Side-chain changes in a minibinder against a DUF2958 domain-containing protein

The starting design is a helical minibinder of 88 residues, and it has no reliably predicted position on its target, a DUF2958 domain-containing protein. All structures and binding outcomes here are computed predictions, not laboratory measurements.

Target sequence: METFELASLLVRQGSEEWPVSFERARLFVIQQYGTFSWYIELDGMQQEALLRRFAESLDIDVSVQAVTVGGKSLSGDGFFHPNPQKRAAAVRGQGELGGYH

Starting design: MSKFEELKKVYKESGGEARKLRELLEGLSDIFSEEEIEFLTDSLSTFHFMAQAREGPVSEEEIERELEEDIENTLAQIERHREFKRRQ

Folding the sequences together gives this model.
Amino acid sequence: METFELASLLVRQGSEEWPVSFERARLFVIQQYGTFSWYIELDGMQQEALLRRFAESLDIDVSVQAVTVGGKSLSGDGFFHPNPQKRAAAVRGQGELGGYH
Amino acid sequence: MSKFEELKKVYKESGGEARKLRELLEGLSDIFSEEEIEFLTDSLSTFHFMAQAREGPVSEEEIERELEEDIENTLAQIERHREFKRRQ
């Protein structure tokens, strides 16, 4: 498993776009027996309205654009899973992770 | 059986594997719509994936409590969506 600390994260859905405010964000890459998976953990989110928006919808398909602390740009599609009670969220990646090599 | 207990049973029988989750959840079409079944499949398989990626020692009791919390949150999200649709 490979882990990237994120400096920034942008979440998009349709014509809407949100720069995400977080205390800590990490992107994990997991490769198991011919499968490629990735996900993002978001902690310390202050955007209650953003969390509530996704918590009240079953339309959680998003695209993301992330920049790692090391300056690497990563992008992909996924599902945004909010946890408003913990001020947290996860993005479960779908398919490829652009910018990963 | 409550929706909570049904989903807990489905998760345990499937082992959290997306294909088996979907198969078992389609057997609950009298309780959940197709859209809700897709959402449940994605949510529960994500919990399984995250639990497998978890580092460090975690007790069985902690894992069970986290699963129950995830199911409660997932059901709450479905219920909020149903309420939103009723207000349209």

Each step alters the running best, initially the starting design, and is compared with it. Changes always refer to binder residues.

Step 1 makes F39W/M50K/Q77M, enlarging an aromatic ring and adding a positive charge in helix 3 while removing an amide from helix 4. With the binder unplaced, the old residues have no known partners. The combination is predicted to weaken binding. Its position is also uncertain, so contacts cannot explain the loss.

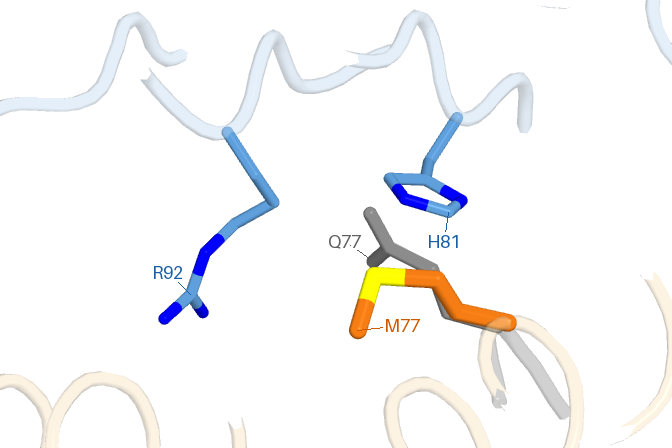
Q77M near target H81 and R92, with the old binder overlaid on the new pose, the old side chain in gray, the new one in orange and target residues in blue. Only one of the repeated predictions is pictured each time, with dashes for its possible hydrogen bonds; some don't hold up in repeat predictions, and the text doesn't count them.

Step 2, F39Y/D42M/E69D, adds a hydroxyl to the ring at 39, replaces a helix 3 acid with methionine and shortens a helix 4 acid. Predicted binding is essentially unchanged. The binder still lacks a defined placement, and the changes are not kept.

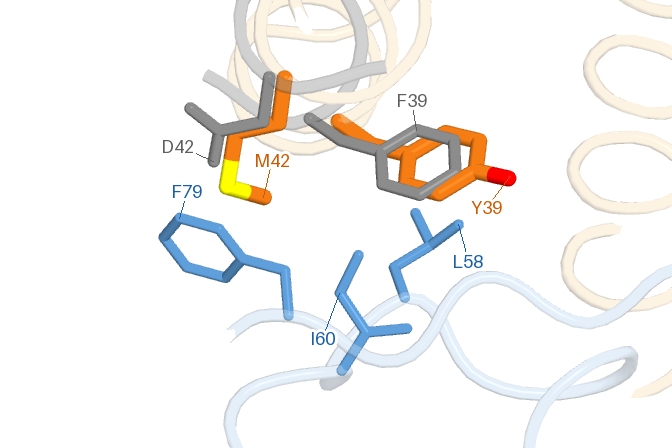
D42M and F39Y with target L58, I60 and F79.

In step 3, F39D/S43A/E69V puts an acid in place of the ring, removes a helix 3 hydroxyl and exchanges the helix 4 glutamate for valine. Predicted affinity decreases. No dependable interface emerges, though aspartate and valine are both poor helix formers, which may contribute.

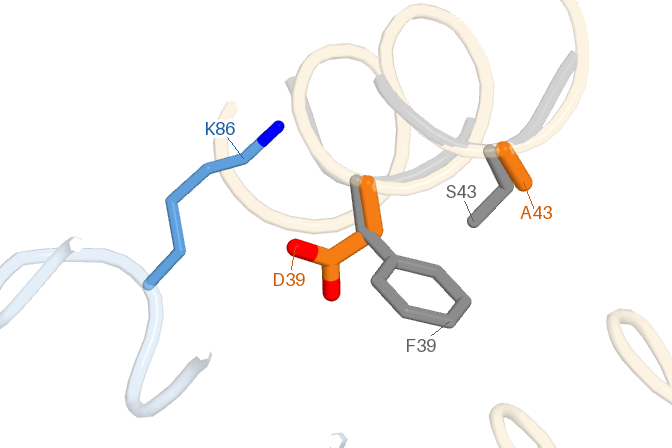
F39D and S43A with target K86, the old binder overlaid on the new pose.

Step 4 stays within helix 3, where E36L/F39S/F49L replaces an acid with leucine and two aromatic rings with smaller side chains. This is predicted to destabilize the complex. The binder remains unplaced, and the loss cannot be assigned to any one change.

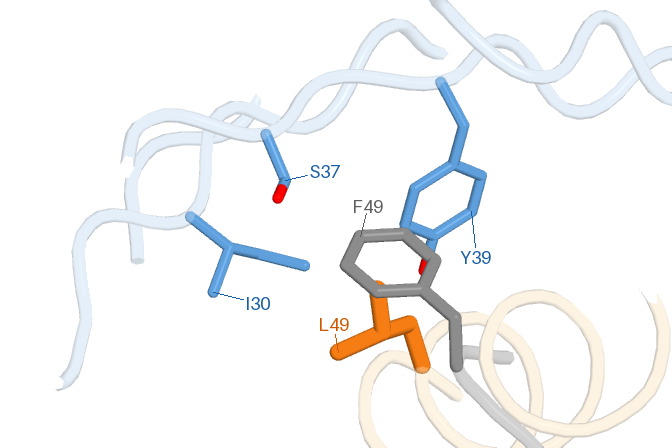
F49L with target I30, S37 and Y39.

Step 5 alters helix 4 with N73E/I78M, turning an amide into an acid and a branched hydrophobic side chain into a flexible one. Predicted binding stays about the same. The placement is no clearer, and the starting design remains the running best.

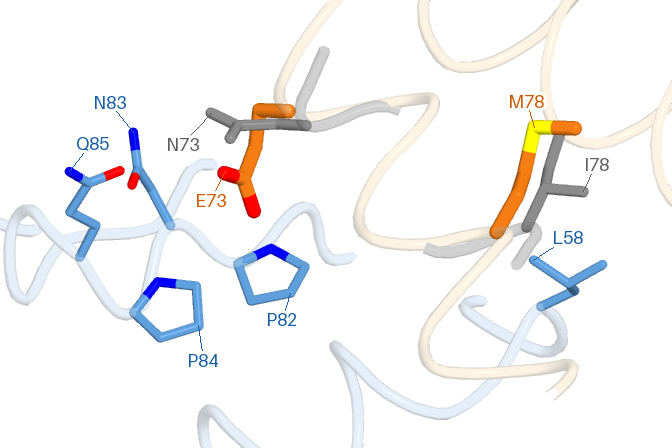
N73E and I78M with target L58, P82, N83, P84 and Q85.

Step 6, E36W/M50W, introduces two tryptophans into helix 3 in place of a glutamate and a methionine. Predicted binding is reduced. The added aromatic surface does not settle the binder on the target.

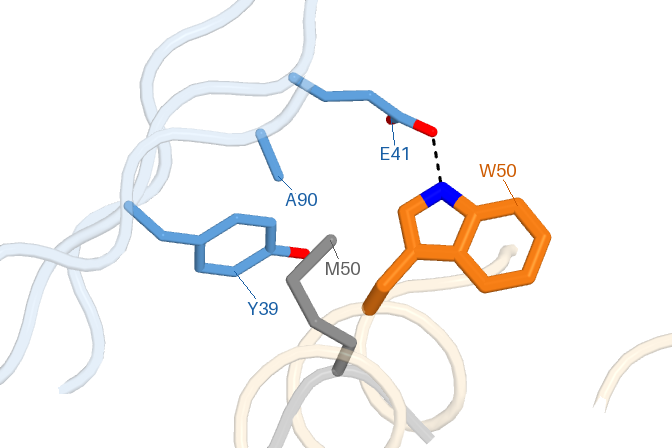
M50W with target Y39, E41 and A90.

In step 7, F39V/A53W/Q77T shrinks one helix 3 side chain, greatly enlarges another and shortens a polar residue in helix 4. The set is predicted to weaken binding, and there are no trustworthy contacts to show why.

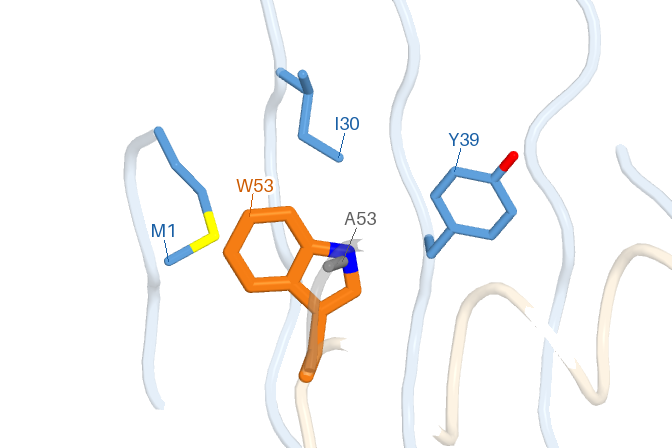
A53W with target M1, I30 and Y39.

Step 8, F39P/D42A/E69V, places a proline in helix 3 and removes two acids. Predicted affinity decreases, and the starting design stands. The geometry is again unresolved, but proline lacks the backbone hydrogen-bond donor that a helix relies on and may distort this one.

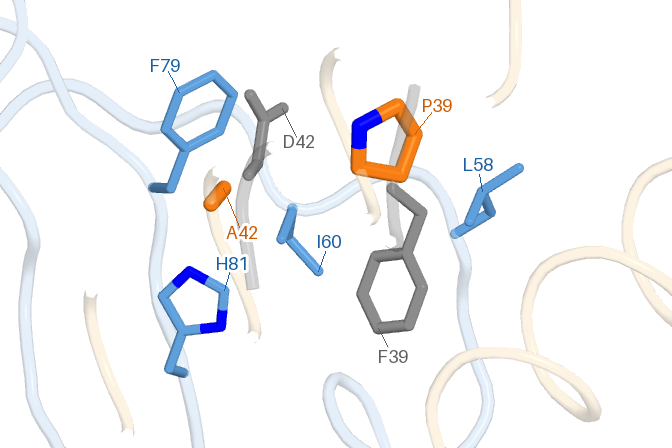
D42A and F39P with target L58, I60, F79 and H81.

Step 9 makes D42Q, replacing the helix 3 aspartate, which has no assignable partner, with a longer, neutral amide. This is predicted to strengthen binding greatly, and the variant becomes the running best. The binder now takes a defined position, with helices 3 and 4 against the target and Q42 resting on target F79. Because the site includes the acidic target residues D59 and D61, relief of charge repulsion is a plausible reason. D42M and D42A also remove the charge but bring no gain in their combinations, so either the accompanying changes mask a benefit or a long, polar side chain matters too.

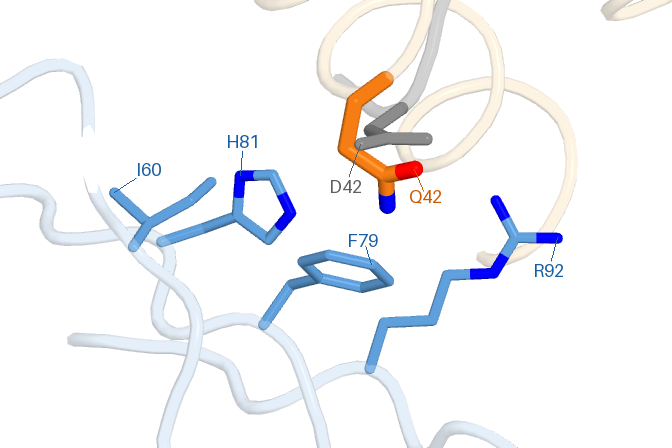
D42Q with target I60, F79, H81 and R92.

Step 10 is S45N/E69I/R80H. In the running best, S45 hydrogen-bonds to target R92, and E69 forms a salt bridge with target K86. Binder R80 lies against target A55 and E56 and hydrogen-bonds to the A55 backbone. Predicted binding is sharply reduced, and the changes are dropped. The variant no longer has a definite position. Disturbing several polar anchors together probably accounts for this, although their separate shares are unknown.

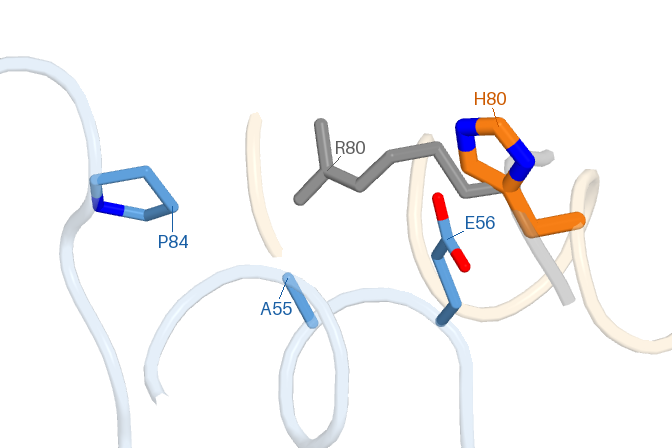
R80H with target A55, E56 and P84.

Step 11, E35K, reverses the charge of a helix 3 residue that touches target L58. Predicted affinity increases, and the change is carried forward. K35 keeps that contact and adds a salt bridge to target D59, which suggests that a positive charge suits this acidic loop. Elsewhere, binder H81 exchanges its hydrogen bond to the backbone of target E56 for close contact with target E56 and S57.

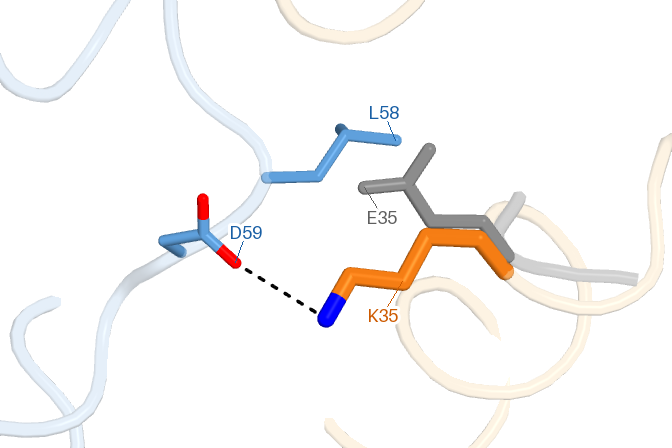
E35K with target L58 and D59.

Step 12 combines T46S/F49G/P57L. In helix 3, T46 touches target H81 and R92 and hydrogen-bonds to the latter, while F49 lies across target I30, S37, Y39 and R92. P57, in the following loop, has no consistent partner. The combination is predicted to stabilize the complex and becomes the running best.

The binder shifts on the target. S46 keeps the hydrogen bond and sits against target F79 and R92, G49 makes no lasting contact, and L57 reaches target Q32. Backbone hydrogen bonds now link binder S43 to target R92 and binder A53 to target Q32, while A53 leaves target Y39. Binder M50 moves from target E41 and A90 to R92. Removing the bulky ring may let helix 3 seat more favorably, but none of the three changes is tested alone.

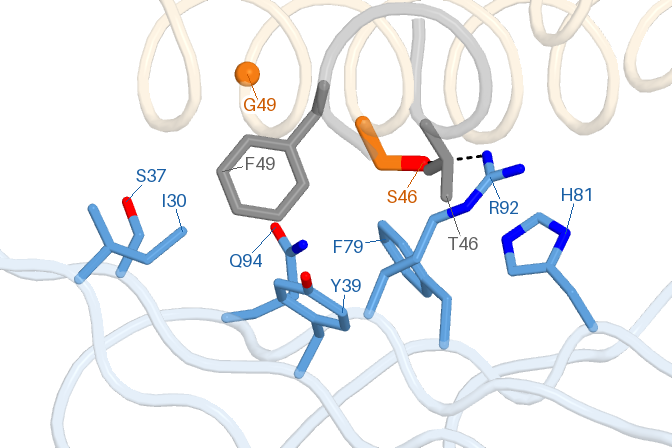
T46S and F49G with target I30, S37, Y39, F79, H81, R92 and Q94.

In step 13, N73R replaces a helix 4 asparagine that only grazes target N83. Predicted binding is effectively unchanged, so N73 stays. The arginine makes fuller contact with target N83 but brings its positive charge near target R92, and the salt bridge from binder E69 to target K86 disappears. Binder H81 also reverts to its hydrogen bond with the target E56 backbone. The added contact and the electrostatic costs may cancel.

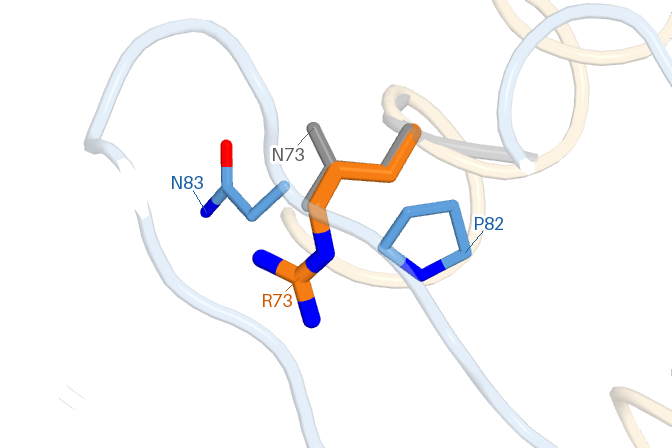
N73R with target P82 and N83.

Step 14 makes Q42K/M50I in helix 3, where Q42 contacts target F79 and M50 contacts target Y39 and R92. Predicted binding is improved, and both changes are kept. K42 runs along target I60 and F79 and forms a salt bridge with target D61, while I50 retains the partners of the methionine. Lysine appears well matched here, offering a hydrocarbon stem to the hydrophobic residues and a charged tip to the acid. A contribution from isoleucine cannot be separated out.

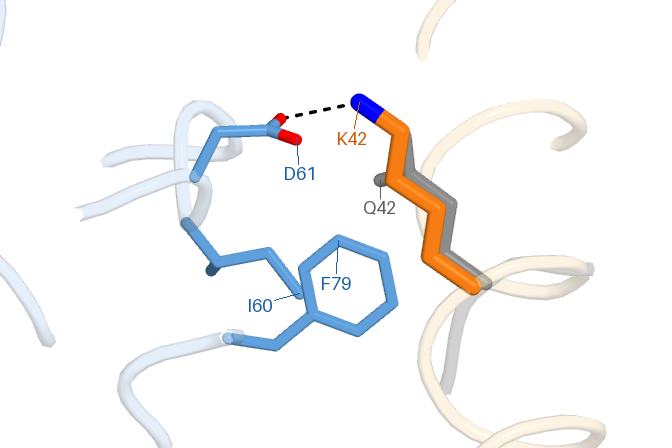
Q42K with target I60, D61 and F79.

Step 15 is A53R/R80Y. A53 touches target I30 and has a backbone hydrogen bond with target Q32, while R80 bonds to the backbone of target A55 and leans on A55 and E56. The pair is predicted to destabilize the complex and is not kept. R53 preserves the alanine's contacts and adds target T35 and S37, hydrogen-bonding to T35. Y80, however, only rests against target A55, and the backbone hydrogen bond between binder E55 and target Q32 is lost. The losses probably outweigh the additions, though either change could be responsible.

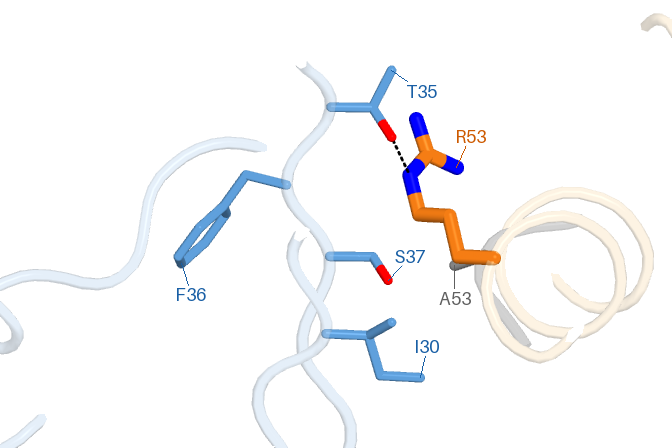
A53R with target I30, T35, F36 and S37.

Step 16 makes L57F/Q77R/R87M. L57 touches target Q32, and R87 has no regular partner. Q77 hydrogen-bonds to the backbone of target F54 and S57 and lies against target A55 and P82. Predicted affinity is about the same, and the running best is retained. R77 keeps the glutamine's contacts, reaches target I60 and adds a hydrogen bond to the backbone of target F80. F57 meets target M1 instead of Q32, M87 remains unengaged, and binder R54 loses target I30. Gains and losses may offset each other.

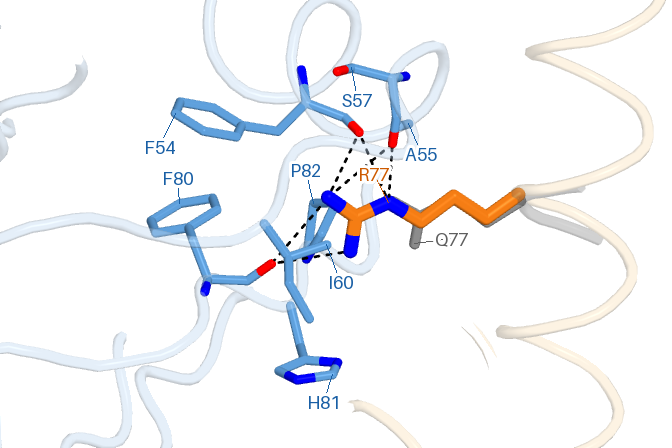
Q77R with target F54, A55, S57, I60, F80, H81 and P82.

The best design overall is the variant from step 14, which differs from the start by E35K/D42K/T46S/F49G/M50I/P57L. Its predicted binding is far stronger than that of the starting design, and its interface is modelled with confidence.

Final design: MSKFEELKKVYKESGGEARKLRELLEGLSDIFSEKEIEFLTKSLSSFHGIAQAREGLVSEEEIERELEEDIENTLAQIERHREFKRRQ

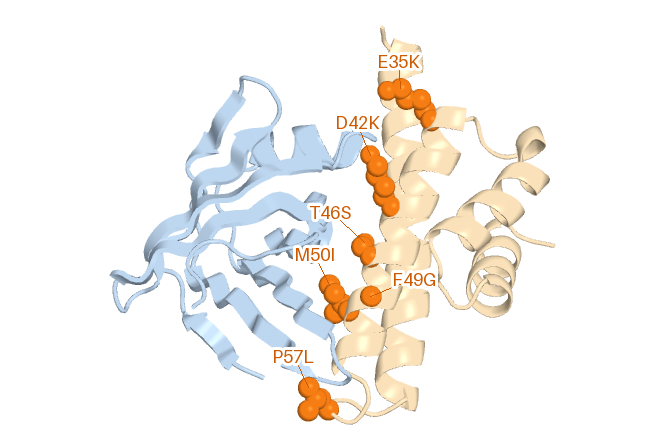
The whole final complex, with the target in pale blue, the binder in pale orange and the side chains that differ from the start as orange spheres.

Against this target, the predictions favor a helix 3 that brings long, neutral polar or positive side chains to the target's L58 to D61 stretch and F79. Binder position 42 has the clearest effect: glutamine in place of aspartate gives a large predicted gain, and lysine, introduced together with I50, pairs with target D61. Lysine is also favored at 35, although its salt bridge to target D59 is absent from the final model. Binder F39 covers target L58 and I60. Target R92 is held by hydrogen bonds from binder S43 and S46, a salt bridge from D70, and the hydrophobic side chains of F47 and I50. Small residues at 46 and 49 with leucine at 57 are favored as a set, in an arrangement where binder A53 and E55 make backbone hydrogen bonds with target Q32.

On helix 4, the favored design offers an acid at 69 for target K86, and long hydrogen-bond donors at 77 and 80 for the target backbone at F54, A55 and S57. The predictions argue against aspartate at 42 and glutamate at 35. With less certainty, because the changes come in groups, they also disfavor a ring in place of binder R80, loss of the acid at 69, and non-aromatic residues at 39. Larger side chains that add contacts bring no predicted advantage in the variants where existing interactions are lost alongside.